Client: The target is a polyketide cyclase: MIEVQEHGELGAPAPRVWGLVADFGGFVEMLVASRNGEVTTHGSGVGMTRTVDVDGERLVERLDEVDEERWRTRYSMIVTGPLPIADYQATITLNPLRHDRCRLDWAGSFVPDGATEDDAAAAVRAVYVEGIALMRQRFGG

The starting nanobody is: QVQLQESGGGLVQAGGSLRLSCAASGSSIAYATVGWYRQAPGKQREFVAISKDDETEYAGSVKGRFTISRDNAKNTVYLQMNSLEPEDTAVYYCNVRGIFQQYWGQGTQVTVSA

A model of the two together, with the target as the first chain:
Amino acid sequence: MIEVQEHGELGAPAPRVWGLVADFGGFVEMLVASRNGEVTTHGSGVGMTRTVDVDGERLVERLDEVDEERWRTRYSMIVTGPLPIADYQATITLNPLRHDRCRLDWAGSFVPDGATEDDAAAAVRAVYVEGIALMRQRFGG
Amino acid sequence: QVQLQESGGGLVQAGGSLRLSCAASGSSIAYATVGWYRQAPGKQREFVAISKDDETEYAGSVKGRFTISRDNAKNTVYLQMNSLEPEDTAVYYCNVRGIFQQYWGQGTQVTVSA
Repeated sequence: MIEVQEHGELGAPAPRVWGLVADFGGFVEMLVASRNGEVTTHGSGVGMTRTVDVDGERLVERLDEVDEERWRTRYSMIVTGPLPIADYQATITLNPLRHDRCRLDWAGSFVPDGATEDDAAAAVRAVYVEGIALMRQRFGG
Repeated sequence: QVQLQESGGGLVQAGGSLRLSCAASGSSIAYATVGWYRQAPGKQREFVAISKDDETEYAGSVKGRFTISRDNAKNTVYLQMNSLEPEDTAVYYCNVRGIFQQYWGQGTQVTVSA
């Protein structure tokens, strides 16, 4: 089981950033927008899924937990996407900071699938690093 | 954020060779689609070569003369250009398709003299 975590400071308060992070479809829709990615959702609340399609490569993720008091979500991949990983679970947590800012922490656990541990970890780290960069573009940082 | 820096351009006589490099920093590009494009004065930027996974594709005008490659340990993409012709004169750009964004270098000039 490999673990990867990344973080970044955002120029907006946690509740404002949470409005996007807790939108299970909208969060990823924002992330894949520049790649003309498509996101569809099924269901609502915990147990809902998002289907993400970018350039014909598709994955499905399930929302496993939402903690409104701690600004924390947990989700898992239920249909394998293009990355060389399996048993993927991830958590996003927002931590309030001074002066109407917050820190976003993104952590995942997984096993390699068709790649080395280092290559699988690098792929997941790229998701978090690029995703956090887009969040900083959206909210400042 | 991925930052790209091209190098290896210059002036070369027709029939000569050059090797372009594109060093990436900020994140690994191991799983990214990478490519080379070029733009001659007064023309649109055009496709030269692309590498995805272990597959490569080339523009017809360079096939057999140019080879794209990468060294994931160095986070670097290369373009080996052989049998250069004056028509290959252009600014060459590195492109990386990341997870959510595309990245471009600033370009490196290649000039092929008769």

Consultant: All the structures and binding effects we discuss are computed predictions, not measurements.

Client: Numbering each chain sequentially, would phenylalanine in place of the binder's Tyr31, with arginine in place of Gly98, likely compromise its hold?

Consultant: Unlikely; the predicted hold tightens, making this candidate the parent. Arg98 keeps glycine's backbone hydrogen bond to target Arg35, adding packing against Ala126 and a salt bridge to Glu130. The ring at 31, now without its hydroxyl, moves from target Ala123 to Pro84 and Ala115. Either substitution could be responsible.

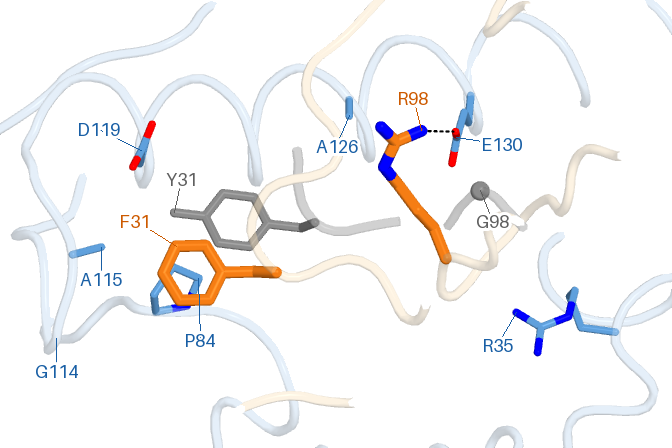
Phenylalanine at 31 and arginine at 98 near target Pro84 and Glu130, with old side chains gray, new ones orange and target residues blue. Each close-up shows one of several predicted models, with close polar atoms joined by dashes; the description keeps to bonds found in a majority of the models.

Client: Do arginine in place of Ala30 and aspartate in place of Phe100 push affinity up or down?

Consultant: Far down, by prediction, with no reliable pose. Ala30 only grazes target Asp119, but Phe100 sits among the target's Leu31, Val32, Trp106, Val127 and Leu134. Burying a charge there is probably costly.

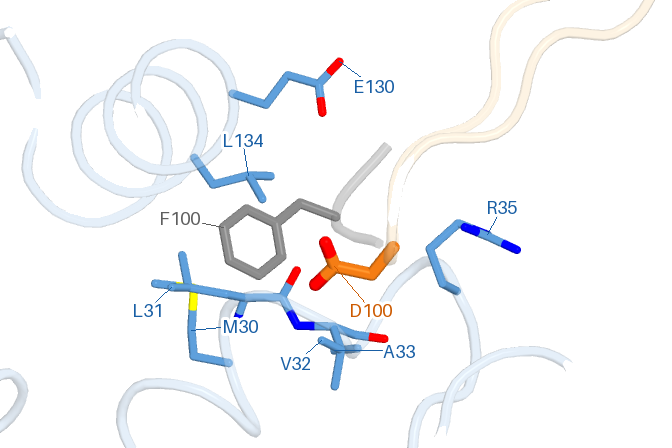
Aspartate at 100, overlaid on the parent's pose, near target Leu31, Val32 and Leu134.

Client: Is proline in place of Tyr103 predicted to strengthen or weaken binding?

Consultant: To weaken it greatly, leaving no convincing placement. This CDR3 tyrosine packs against target Glu130 and hydrogen-bonds to it. Proline cannot donate that bond and may distort the loop.

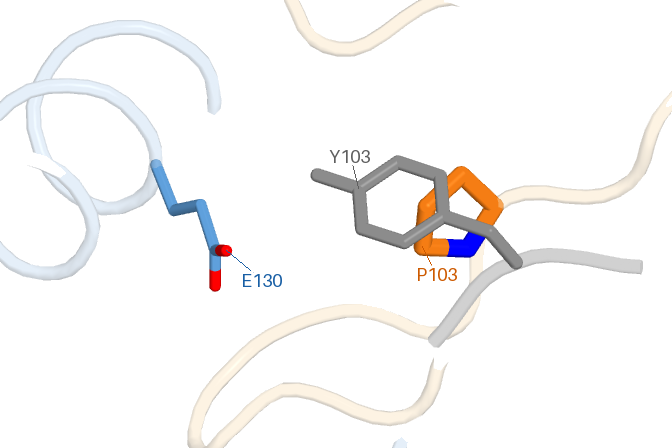
Proline at 103, with target Glu130.

Client: Suppose arginine replaces Phe100, threonine Gln101 and valine Tyr103. Is this a poorer binder?

Consultant: Yes, far poorer in the model, with no dependable pose. All three parent residues touch target Glu130, and Phe100 and Gln101 also meet its Leu134. Arginine in phenylalanine's oily surroundings is a plausible but unisolated cause.

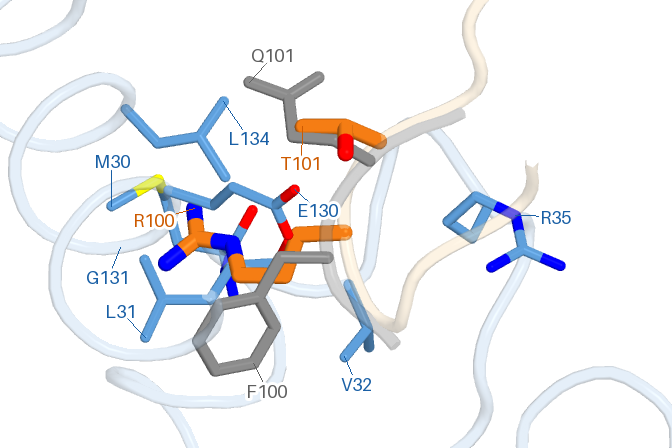
Arginine at 100 and threonine at 101, overlaid on the parent's pose, near target Glu130 and Leu134.

Client: Would isoleucine in place of Phe31, tyrosine in place of Arg98 and leucine in place of Gln101 be preferred over the parent?

Consultant: No, the parent is predicted to bind better. Tyr98 still touches target Glu130 but forfeits the salt bridge. Ile31 trades target Pro84 and Ala115 for Ala122 and Ala123, while Leu101 keeps glutamine's packing partners. New backbone hydrogen bonds apparently fail to compensate.

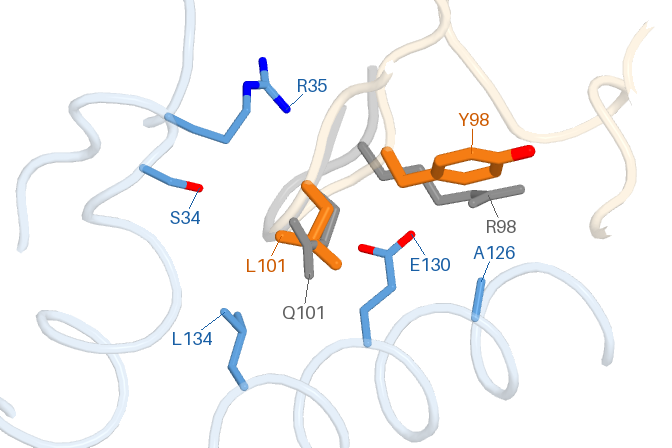
Leucine at 101 and tyrosine at 98 near target Arg35, Glu130 and Leu134.

Client: Would methionine in place of Gln101 likely loosen the hold?

Consultant: No, the computed hold tightens, and this becomes the parent. Both side chains lie against target Glu130 and Leu134, so the contacts alone don't explain it. Flexible, nonpolar methionine may suit that leucine better than an amide does.

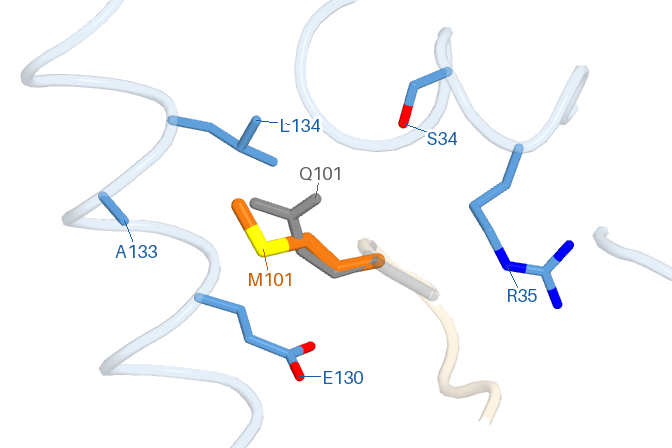
Methionine at 101 beside target Glu130 and Leu134.

Client: Which way does affinity go with tryptophan in place of Phe31, isoleucine in place of Arg97 and tyrosine in place of Phe100?

Consultant: Sharply down in the prediction, and the binder sits differently. Position 97 loses its salt bridge to target Asp55, Trp31 moves to the target helix around Leu134, and Tyr100 hydrogen-bonds to target Glu61. With so much rearranged, no single substitution can be blamed.

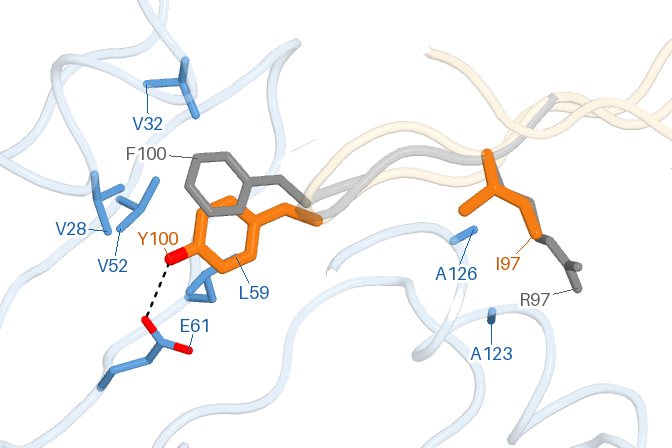
Tyrosine at 100 and isoleucine at 97 near target Glu61 and Ala126, with the parent overlaid on the new pose.

Client: Are glutamate in place of Ser27, threonine in place of Ser28 and arginine in place of Ile99 predicted to strengthen or weaken binding?

Consultant: To weaken it severely; no trustworthy pose emerges. The serines only skim the target, whereas Ile99 rests against its Leu59 and Pro82. That nonpolar patch probably accommodates a long, charged side chain poorly.

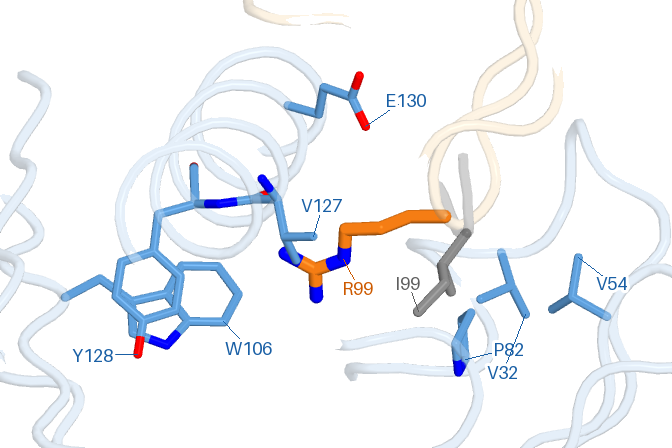
Arginine at 99, overlaid on the parent's pose, near target Val54, Pro82 and Val127.

Client: Suppose histidine replaces Phe31 and threonine replaces Tyr103. Does binding suffer?

Consultant: Yes, heavily, according to the model, which cannot place this candidate reliably. Histidine is a more polar partner for target Pro84 and Ala115, and threonine may be too short to reach target Glu130 as tyrosine does.

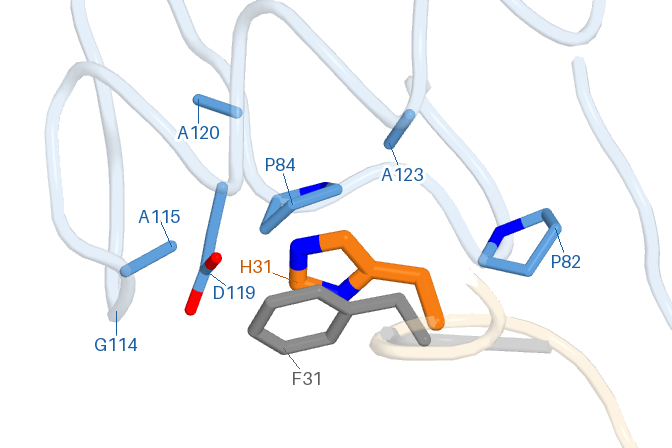
Histidine at 31, overlaid on the parent's pose, near target Pro84 and Ala115.

Client: Would leucine in place of Val34, with glycine in place of Met101, be preferred?

Consultant: No, predicted binding favors the parent. Neither residue at 34 makes steady target contact. Glycine gives up methionine's packing against target Glu130 and Leu134, and the binder's Tyr103 loses its hydrogen bond, suggesting a less well-supported CDR3.

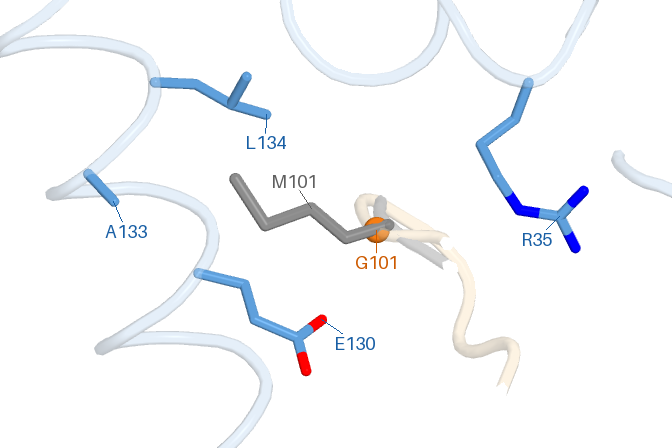
Glycine at 101 near target Glu130 and Leu134.

Client: Would glycine in place of Ser28, glutamine in place of Arg97 and tyrosine in place of Phe100 compromise the hold?

Consultant: Unlikely; the modelled hold is about the same, so the parent stays. The pose changes, however: Gly28 makes no steady contact, position 97 leaves target Asp55 for Ala126, and Tyr100 hydrogen-bonds to target Glu61. Both candidates carrying Tyr100 shift, hinting that its hydroxyl favors another site.

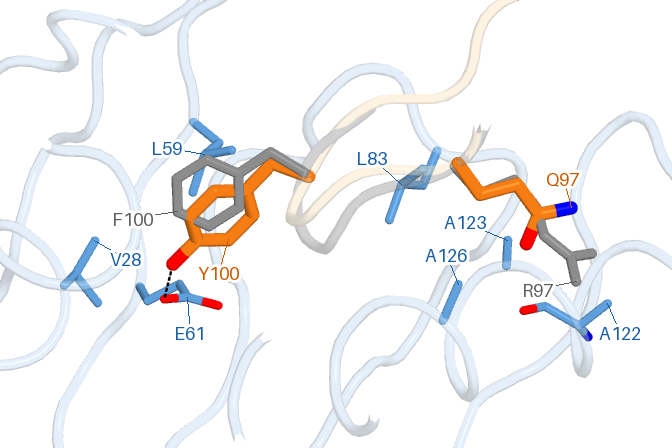
Tyrosine at 100 and glutamine at 97 near target Glu61 and Ala126, with the parent overlaid on the new pose.

Client: Do serine in place of Ala32 and glycines in place of Asp53 and Asp54 push affinity up or down?

Consultant: Up, by prediction, and all three carry forward. None touches the target steadily before or after, though binder Phe31 gains contact with target Asp119. Removing two acids might ease repulsion from the target's Asp55 and Glu57, but the contacts don't establish that.

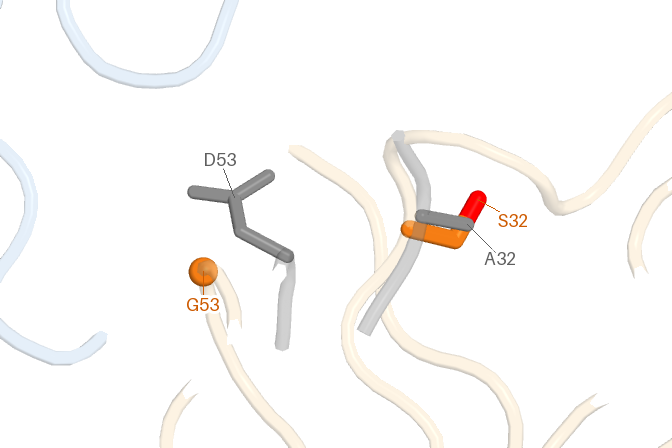
Glycine at 53 and serine at 32, with no target residue close enough to draw.

Client: Are alanine in place of Thr33 and valine in place of Ile99 predicted to strengthen or weaken binding?

Consultant: To weaken it. Position 33 has no steady target contact either way. Ile99 nestles against target Leu59, Pro82 and Leu83, while valine, one carbon smaller, only brushes that area. Lost reach is the likelier cause.

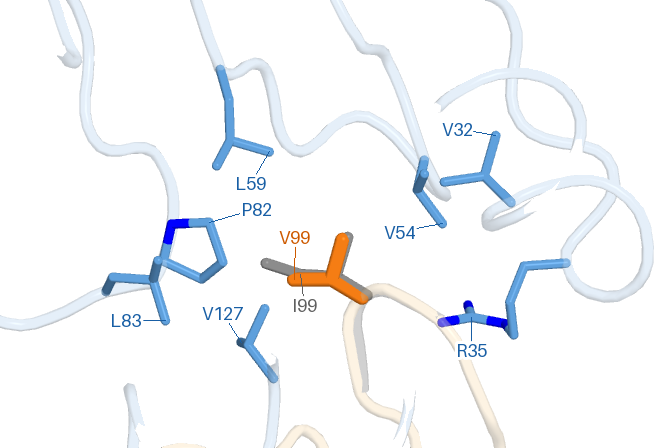
Valine at 99 near target Leu59, Pro82 and Leu83.

Client: Suppose serine stands in place of Arg97. Is the binder poorer?

Consultant: No, it is expected to be about as good, and the parent stays. Serine loses the salt bridge to target Asp55 but also removes a positive charge beside target Arg35. Those effects may cancel.

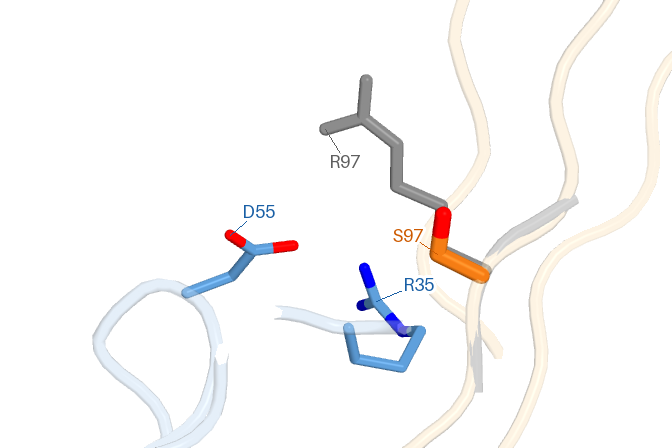
Serine at 97 near target Arg35 and Asp55.

Client: Would isoleucine in place of Phe100 be preferred over the parent?

Consultant: No; neither is predicted to bind better, so phenylalanine remains. Isoleucine keeps target Leu31, Val127, Glu130 and Leu134 while losing Val32, Trp106 and Gly131. Hydrophobic character seems to matter more here than an aromatic ring.

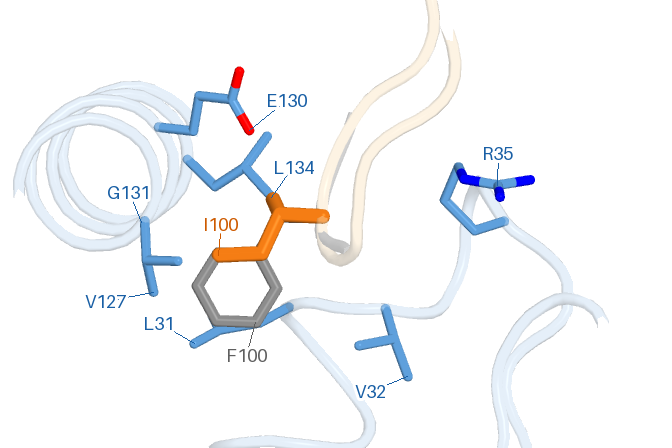
Isoleucine at 100 among target Leu31, Val127 and Leu134.

Client: Would arginine in place of Lys52, threonine in place of Arg97 and proline in place of Ile99 likely compromise the hold?

Consultant: Yes, the predicted hold is far weaker. Arg52, in CDR2, still touches target Glu57 but lacks lysine's salt bridge to it and hydrogen bond to the target's Asp55 backbone. Position 97 loses its salt bridge too, and Pro99 gives up isoleucine's packing. Since serine is tolerated at 97, positions 52 and 99 are the stronger suspects.

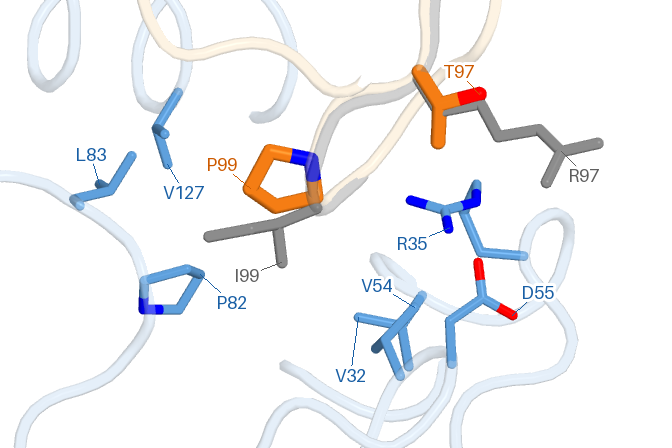
Proline at 99 and threonine at 97 near target Arg35, Asp55 and Pro82.

Client: Does histidine in place of Tyr103 push affinity up or down?

Consultant: Neither direction, it seems; computed affinity stays about the same, and tyrosine is retained. Histidine loses the packing against target Glu130 but preserves the hydrogen bond, which may be the more useful contact.

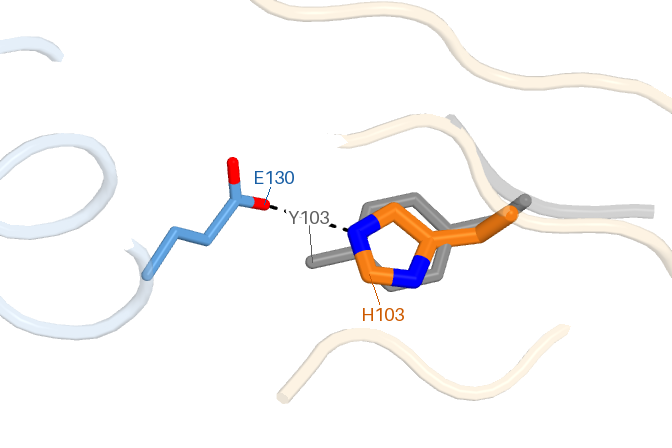
Histidine at 103 beside target Glu130.

Client: Which design is best overall, and what does this target want?

Consultant: The best carries Phe31, Ser32, Gly53, Gly54, Arg98 and Met101. Its interface is confidently modelled, and it is predicted to bind far better than the start: QVQLQESGGGLVQAGGSLRLSCAASGSSIAFSTVGWYRQAPGKQREFVAISKGGETEYAGSVKGRFTISRDNAKNTVYLQMNSLEPEDTAVYYCNVRRIFMQYWGQGTQVTVSA

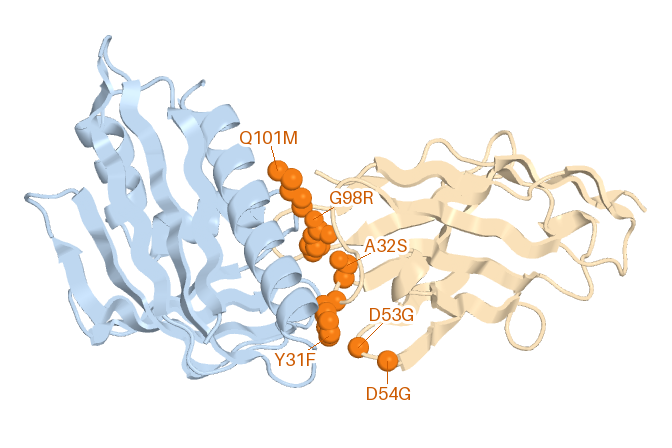
The final complex, with the target pale blue, the binder pale orange and substituted side chains as orange spheres.

Consultant: The predictions favor an interface carried by CDR3: isoleucine at 99 against target Leu59, Pro82 and Leu83, a sizeable hydrophobe at 100 among target Leu31, Val127 and Leu134, and methionine at 101. Target Glu130 is best served by arginine at 98 and a hydrogen-bonding ring at 103. Elsewhere, the favored design has phenylalanine at 31, lysine at 52 facing target Glu57, and glycines rather than acids at 53 and 54, though none of these is tested alone. Position 97 tolerates serine. The predictions argue against charge at 99 or 100, shrinking 99 or 101, and proline at 103.